The target is a phasin family protein from Shimia.

Target sequence: MTKKTAKPESASSPADAAKNGVDKVNAWAKDAGEQLREAAARATTDFKTAGNIAIEGEVQHSTRLLQLAGDLLNARSKATLSILEQGELKAAADIERDFLKSAAETLTQGIRELNEIRVNTLRDASETYSTRAKEAIDRLSKPGAAA

Starting minibinder sequence: FDFEKFKELIKKLGRLLVKKFGKNSGDKEKAEKLIKYLDNGKVDEFFKALIKILEKDGDDEDDEILLSLAKRDRAFYLFAKEMDRFKKYKKKKS

The predicted pose of the binder on its target:
Amino acid sequence: MTKKTAKPESASSPADAAKNGVDKVNAWAKDAGEQLREAAARATTDFKTAGNIAIEGEVQHSTRLLQLAGDLLNARSKATLSILEQGELKAAADIERDFLKSAAETLTQGIRELNEIRVNTLRDASETYSTRAKEAIDRLSKPGAAA
Amino acid sequence: FDFEKFKELIKKLGRLLVKKFGKNSGDKEKAEKLIKYLDNGKVDEFFKALIKILEKDGDDEDDEILLSLAKRDRAFYLFAKEMDRFKKYKKKKS
Repeated sequence: MTKKTAKPESASSPADAAKNGVDKVNAWAKDAGEQLREAAARATTDFKTAGNIAIEGEVQHSTRLLQLAGDLLNARSKATLSILEQGELKAAADIERDFLKSAAETLTQGIRELNEIRVNTLRDASETYSTRAKEAIDRLSKPGAAA
Repeated sequence: FDFEKFKELIKKLGRLLVKKFGKNSGDKEKAEKLIKYLDNGKVDEFFKALIKILEKDGDDEDDEILLSLAKRDRAFYLFAKEMDRFKKYKKKKS
């Protein structure tokens, strides 16, 4: 008379099942440890990349600011030369008005460009971190993800 | 950008402003004092003195033009001076 009974998972010896479970946990822990080391190396590289983006953004901003300053000073020099060539206060007033109009346009455009540099720098740095956060979430969400 | 060229240009403008001020006001003594600032290379002091005189005593359209030019060119002189200091700082750092 035998049995035709329920057969849970224990058809093999309990010692073999426990050993297989320990081996799977050890393999998982080894793989997880390697993935953590790789993630730390990538996080270090990403931090350096974001830091470089911020540094390059500051260089670009300073460079454009100096260019804007130079453009305004050159425009003022040309206006001042024109005033000296005319020698008359009425002509100077007209030249001054034209300079102010041109300078306002140059300043408005230069400020827009400076703001774009700030926004683009922040966006680029943020995308670096956001991309890595998404990759980390995806990696943790995938069961049995192996190298 | 050449700050020394700009400074000399601004000094020439300053002399024109004093010439027009002296002609308009008739005050030769104040005009001579202002020129001494430029002769001694004291460009900011020149503009401060001229602006103060024009704000106190100026009363017509020509004085308003002189005041506007003096204020603006003082601002650009100071701006150019700071830009020149920044450039010199960068050179020493490199």

All structures and outcomes described here are computed predictions, plausible but untested by measurement.

Round 1 tries Leu69→Arg + Arg72→Met in the binder's fourth helix. Leu69 rests against target Glu96, while Arg72 forms a salt bridge with that glutamate and lies along target Arg76, Phe99 and Leu100. The variant's predicted interaction loses a great deal of strength against the starting design, which remains the baseline. Arg69 takes over the salt bridge but also sits near the positive charge of target Arg76, and Met72 meets target Val22 and Val25. Binder Leu9 and Lys20 lose contacts too, so moving the charge may unsettle the wider fit without relieving the repulsion.

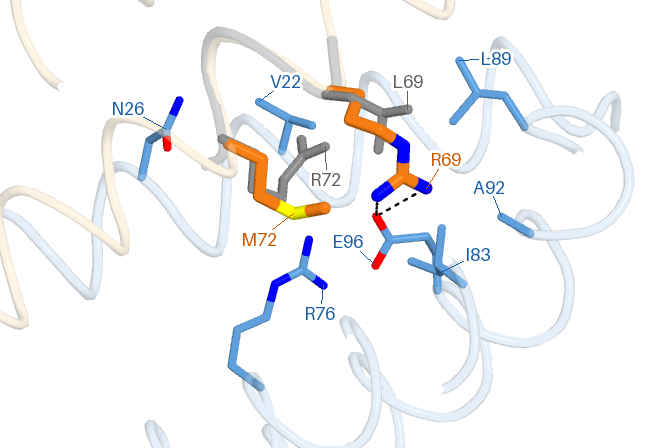
Leu69→Arg + Arg72→Met near target Val22, Arg76 and Glu96, with old side chains in gray, new ones in orange and target residues in blue. Dashes in these pictures mark polar contacts in a single prediction; a bond that most other predictions lack is treated as absent in the text.

Round 2 tries Leu66→Phe + Phe86→Leu, also in helix 4. Binder Leu66 touches target Leu89, and binder Phe86 touches the target's own Leu66. The variant's affinity is estimated to be lower than the baseline's. Phe66 still meets target Leu89, while Leu86 lies against target Leu36 instead. The added bulk at 66 finds no new partner, and the smaller side chain at 86 may fill its site less well.

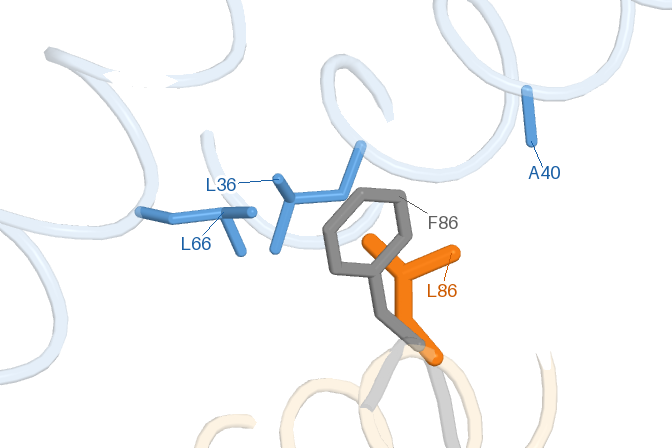
Phe86→Leu beside target Leu36, Ala40 and Leu66.

Round 3 pairs Asp62→Tyr + Asp73→Glu in helix 4. Asp62 leans on target Leu89, and Asp73 forms a salt bridge with target Arg76. The change is predicted to hurt binding severely. The variant cannot be placed reliably on the target, so its contacts are unknown. A longer acid at 73 might misalign the salt bridge, but the bulky tyrosine could equally be responsible.

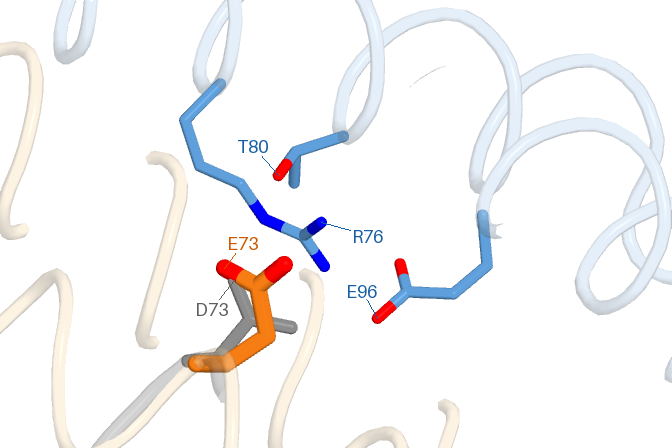
Asp73→Glu laid onto the baseline pose, with target Arg76, Thr80 and Glu96.

Round 4 tries Leu9→Tyr + Asp73→Asn. Leu9, in helix 1, nestles among target Ser77, Thr80, Leu81 and Leu84, while Asp73 pairs with target Arg76. For these swaps, the computed binding verdict is strongly unfavorable. Tyr9 touches only target Ser77, Asn73 reduces the salt bridge to a hydrogen bond, and binder Arg72 loses its bridge to target Glu96. Poorer packing and lost charge pairing probably both contribute.

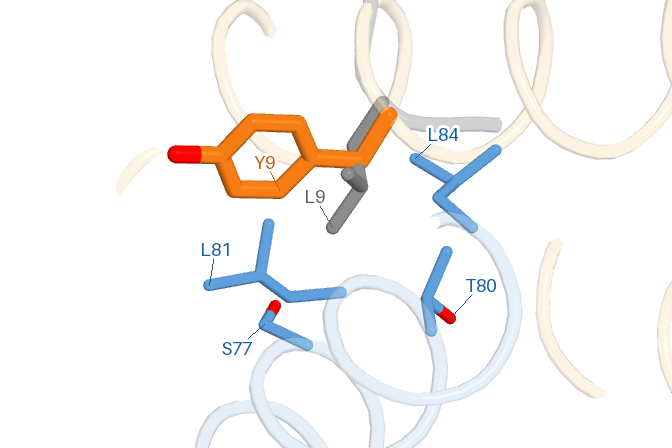
Leu9→Tyr among target Ser77, Thr80, Leu81 and Leu84.

Round 5 brings Phe6→Asp + Leu66→Ala. The Phe6 ring, in helix 1, covers target Arg76 and Ser77, and binder Leu66 meets target Leu89. The pair weakens predicted affinity for the target. Asp6 forms a salt bridge with target Arg76 and a hydrogen bond with Ser77, while Ala66 hardly reaches target Leu89. The new polar bonds apparently do not repay the hydrophobic surface given up.

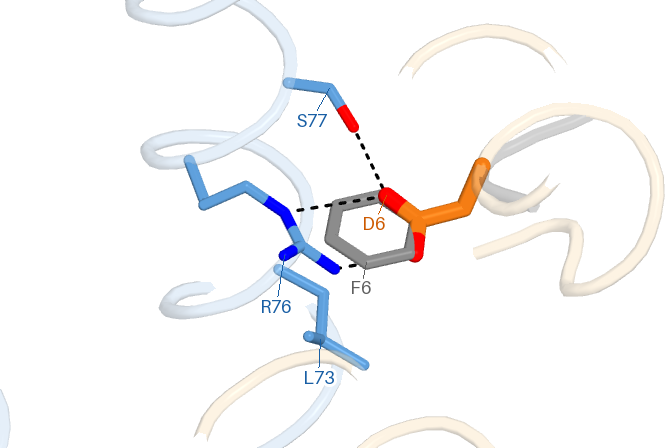
Phe6→Asp next to target Leu73, Arg76 and Ser77.

Round 6 tries Leu66→Gly + Met83→Leu. Along helix 4, Leu66 contacts target Leu89, and Met83 lies across target Ala69, Gly70 and Leu73. The modelled interaction loses much of its strength against the baseline. No dependable bound arrangement emerges. Glycine removes a side chain and tends to loosen helices, which is a plausible cause, though the branched leucine may also fit poorly where methionine lay.

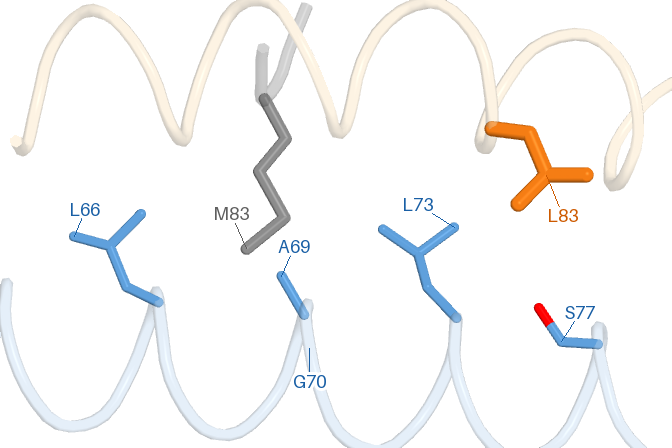
Met83→Leu laid onto the baseline pose, with target Ala69, Gly70 and Leu73.

Round 7 combines Leu66→Pro + Phe79→Tyr. Binder Leu66 sits against target Leu89, and Phe79, further along helix 4, against target Ala69 and Leu73. Affinity is estimated to be far below the baseline's. The binder's position is too uncertain to read contacts from. Proline may distort the helix, and tyrosine would bring a hydroxyl to a nonpolar patch, but the two effects cannot be separated.

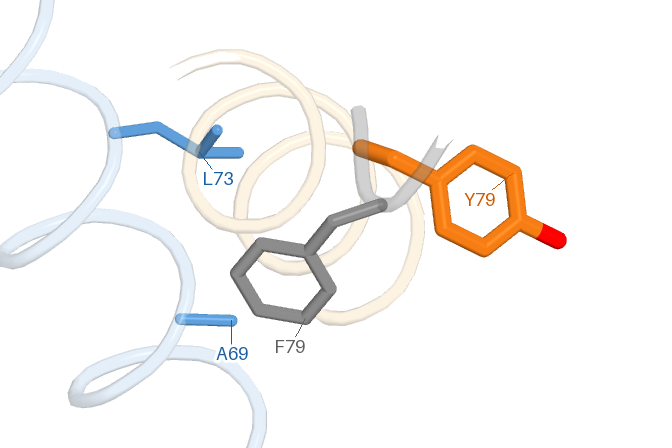
Phe79→Tyr laid onto the baseline pose, with target Ala69 and Leu73.

Round 8 tries Phe1→Ile + Phe6→Val. Phe1, in the binder's opening loop, touches target Leu73, and Phe6 covers target Arg76 and Ser77. The change is expected to hurt binding badly. The model settles on no trustworthy complex. Smaller, branched side chains may be unable to cover the stretch of target helix that the rings did.

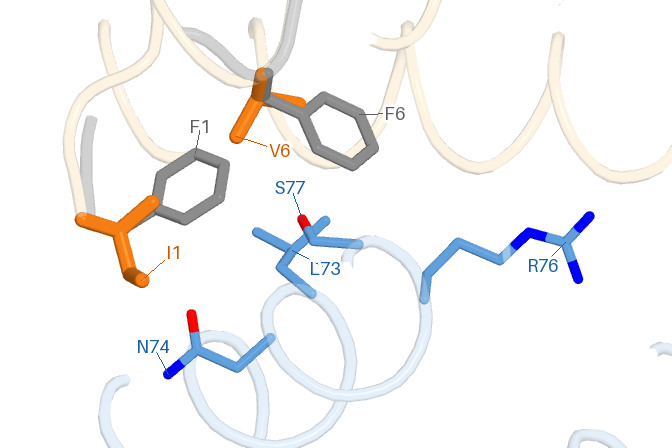
Phe1→Ile + Phe6→Val laid onto the baseline pose, with target Leu73, Asn74, Arg76 and Ser77.

Round 9 tries Phe1→Met + Ser68→Lys. Phe1 rests on target Leu73, while Ser68, in helix 4, has no lasting partner. Here the predicted binding verdict is neutral, and the baseline stays. Met1 only grazes target Asn74, Lys68 finds no steady contact, and binder Phe79 slips off target Leu73. The ring at position 1 seems dispensable, which casts some suspicion on Phe6→Val in the previous round.

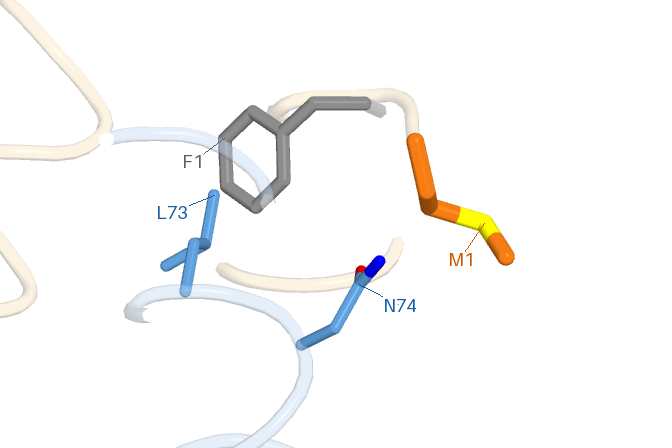
Phe1→Met beside target Leu73 and Asn74.

Round 10 pairs Phe1→Met + Asp62→Ser, replacing residues that touch target Leu73 and Leu89 respectively. These swaps leave computed affinity about as it is, and neither is kept. Met1 makes a backbone hydrogen bond to target Asn74 and lies against Ser77, while Ser62 just brushes target Leu89. Binder Lys87 reaches target Leu66, and binder Lys90 hydrogen-bonds to target Thr63. Small gains and losses may cancel.

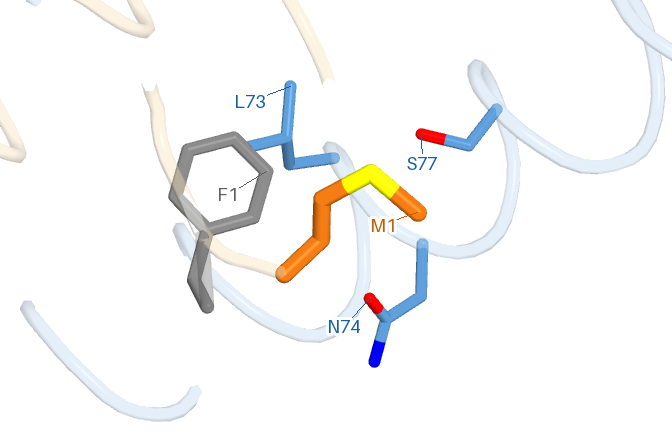
Phe1→Met with target Leu73, Asn74 and Ser77.

Round 11 tries Leu9→Glu + Lys20→Phe in helix 1. Leu9 sits among target Ser77, Thr80, Leu81 and Leu84, and Lys20 hydrogen-bonds to the backbone of target Gly87 while touching Leu89. The predicted interaction loses strength against the baseline. Glu9 keeps only a hydrogen bond to target Ser77. Phe20 spreads over target Gly87, Glu88 and Leu89 but cannot supply the backbone bond. That loss may matter, and a charge at 9 probably suits the target's leucines poorly.

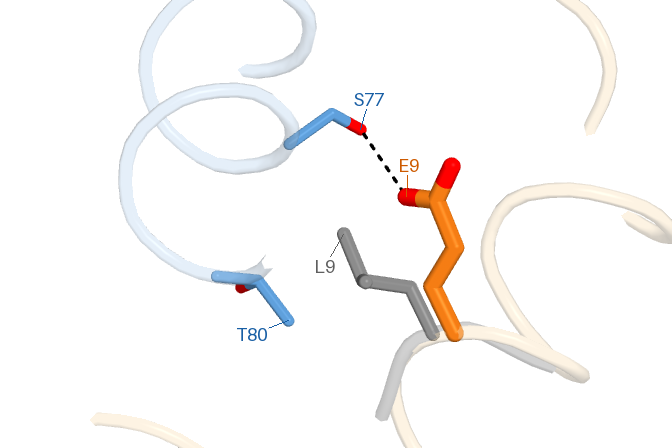
Leu9→Glu near target Ser77 and Thr80.

Round 12 tries Leu16→Phe + Arg72→Ser. Leu16, in helix 1, touches target Leu84 and Gly87. Arg72 bridges to target Glu96 and lies along Phe99 and Leu100, close to the like-charged target Arg76. The variant's affinity is estimated to be higher than the baseline's, and it becomes the new baseline. Phe16 keeps the old contacts and adds target Ile83, while Ser72 hydrogen-bonds to both target Arg76 and Glu96. Fuller packing, relief of repulsion or both may outweigh the contacts lost, including that of binder Lys12 with target Leu84.

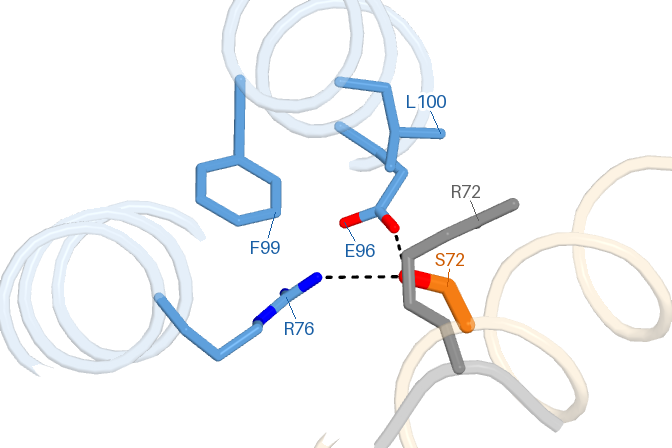
Arg72→Ser with target Arg76, Glu96, Phe99 and Leu100.

Round 13 brings Ile65→Met + Phe76→Asp to helix 4. Ile65 touches target Leu89 and Ala93, and Phe76 lies against target Arg76 and Phe99. The change is predicted to hurt binding greatly. The binder shifts, with Met65 on target Leu89 and Lys90, and binder Phe6 and Leu9 lose some packing. Asp76 bridges to target Arg76 but sits near the negative Glu96. As in round 5, a salt bridge seems a poor substitute for a ring, though the methionine may share the blame.

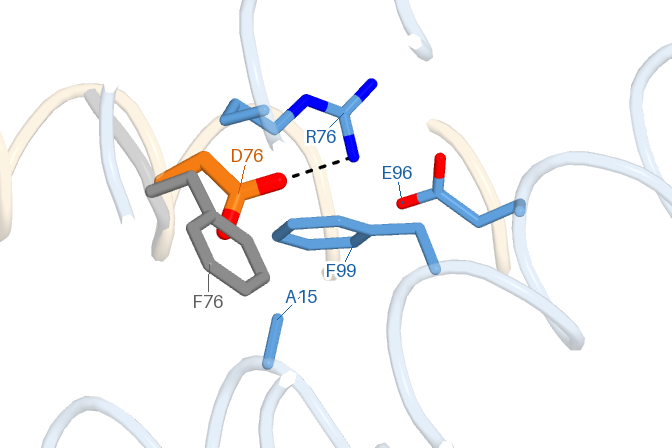
Binder Phe76→Asp near target Arg76, Glu96 and Phe99.

Round 14 tries Phe6→Tyr + Glu45→Asp. In this baseline Phe6 touches target Leu73 and Arg76, while Glu45, in helix 3, makes no consistent contact. The modelled binding verdict on the pair is neutral, so it is not carried forward. Tyr6 stays on target Arg76 but leaves Leu73, and Asp45 remains unengaged. Helix 4 picks up contacts with target Val25, Asn26 and Trp28 without evident benefit. Keeping a ring at 6 may be why the swap is tolerated.

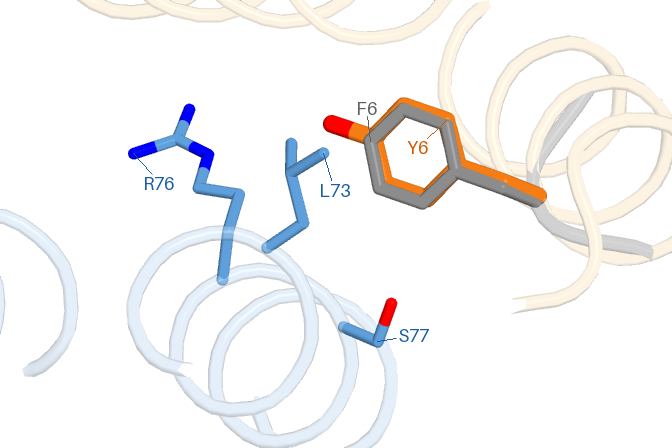
Phe6→Tyr beside target Leu73, Arg76 and Ser77.

Round 15 combines Ser68→Ile + Phe79→Leu in helix 4. Ser68 has no steady partner, and Phe79 rests on target Ala69 and Leu73. The pair improves predicted affinity, and both swaps join the baseline. Ile68 reaches target Ala18, and Leu79 keeps the old partners while adding target Trp28. Binder Asp73 gains a hydrogen bond to target Thr80, and binder Phe76 gains target Leu72 and Leu73, although binder Met83 loses the latter. Either swap may help by extending hydrophobic contact toward the target's N-terminal region.

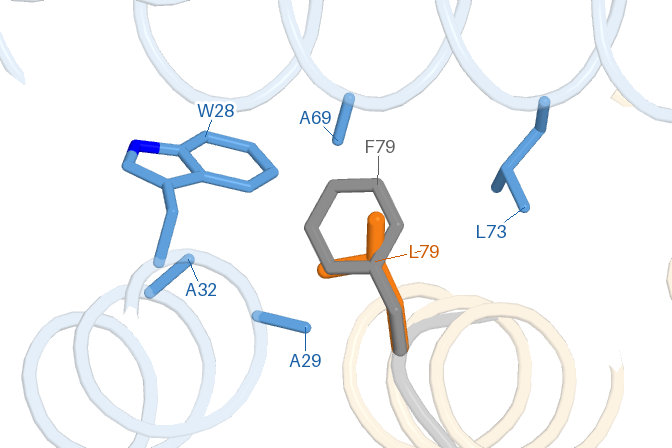
Phe79→Leu among target Trp28, Ala32, Ala69 and Leu73.

Round 16 tries Phe76→Tyr + Glu82→His in helix 4. Phe76 is now surrounded by target Val25, Leu72, Leu73, Arg76 and Phe99, while Glu82 touches target Gly33 and forms a salt bridge with Arg37. The computed interaction is far weaker than the baseline's. No credible placement is found, so the cause is uncertain. A hydroxyl in a largely nonpolar pocket could be costly, as could removing the acid that pairs with target Arg37.

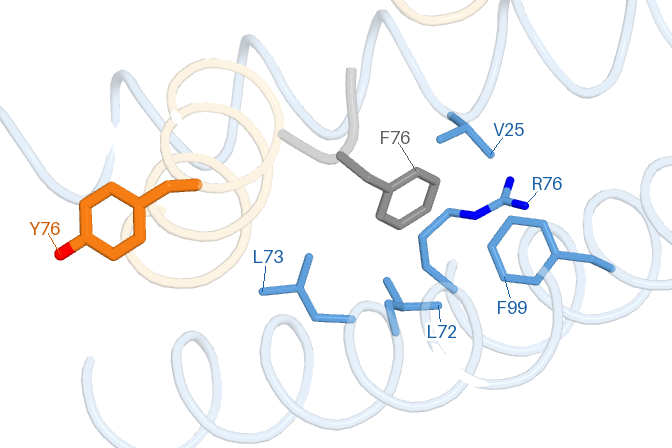
Phe76→Tyr laid onto the baseline pose, with target Val25, Leu72, Leu73, Arg76 and Phe99.

Round 17 tries Arg15→Tyr + Ser72→Val. Arg15, in helix 1, has no regular contact with the target, and Ser72 hydrogen-bonds to target Arg76 and Glu96. Affinity is estimated to be close to that of the baseline, which stands. Tyr15 is likewise unengaged, while Val72 rests against target Val22 and Arg76. Binder Leu79 adds target Ala32, and binder Phe86 adds target Ala40. The extra packing may offset the lost hydrogen bonds.

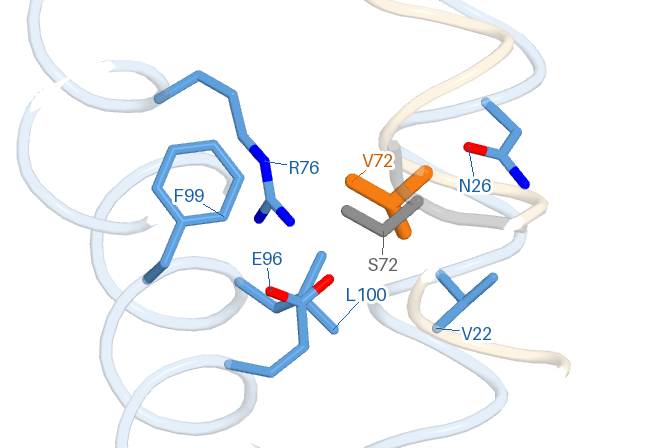
Ser72→Val with target Val22, Arg76 and Glu96.

The best design overall is the one from round 15, carrying Leu16→Phe + Ser68→Ile + Arg72→Ser + Phe79→Leu. It is predicted to bind better than the starting design, and its interface is modelled with confidence.

Final sequence: FDFEKFKELIKKLGRFLVKKFGKNSGDKEKAEKLIKYLDNGKVDEFFKALIKILEKDGDDEDDEILLILAKSDRAFYLLAKEMDRFKKYKKKKS

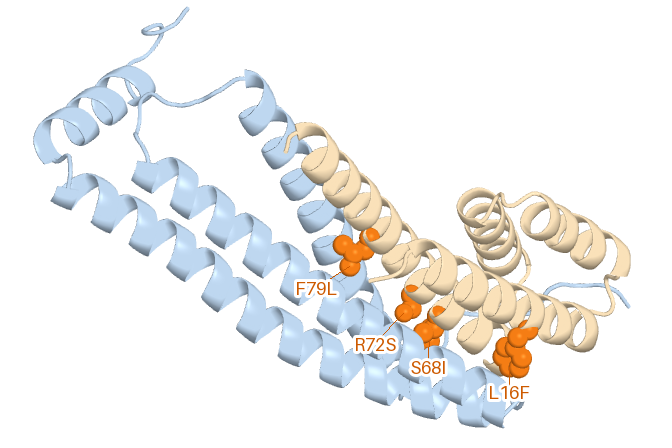
The whole final complex, with the target in pale blue, the binder in pale orange and the side chains that differ from the start as orange spheres.

The predictions favor a binder that lays hydrophobic faces of helices 1 and 4 along the target. At the center, binder Phe76 fills the pocket around target Leu72, Leu73 and Phe99, with binder Leu79 and Met83 covering target Ala69. On helix 1, they favor an aromatic ring at 6 over target Arg76, leucine at 9 against target Leu81, and phenylalanine at 16 by target Ile83 and Leu84. Elsewhere on helix 4, the best design puts Ile65 and Leu66 on target Leu89, Ile68 on target Ala18, and Phe86 between target Leu36 and Leu66.

Around target Arg76 and Glu96, the favored arrangement is aspartate at binder 73 and a small uncharged residue, serine or valine, at 72. Binder Glu82 opposite target Arg37 and binder Lys20 at the backbone of target Gly87 also look worth keeping. Binder positions 1, 15, 45 and 62 tolerate at least some change.

The predictions disfavor variants that put acids at binder 6, 9 or 76, tyrosine at 9, 76 or 79, or arginine at 69, as well as those that replace Asp73 or put glycine or proline at 66. Because every swap was tested alongside another, each single-position preference remains an inference.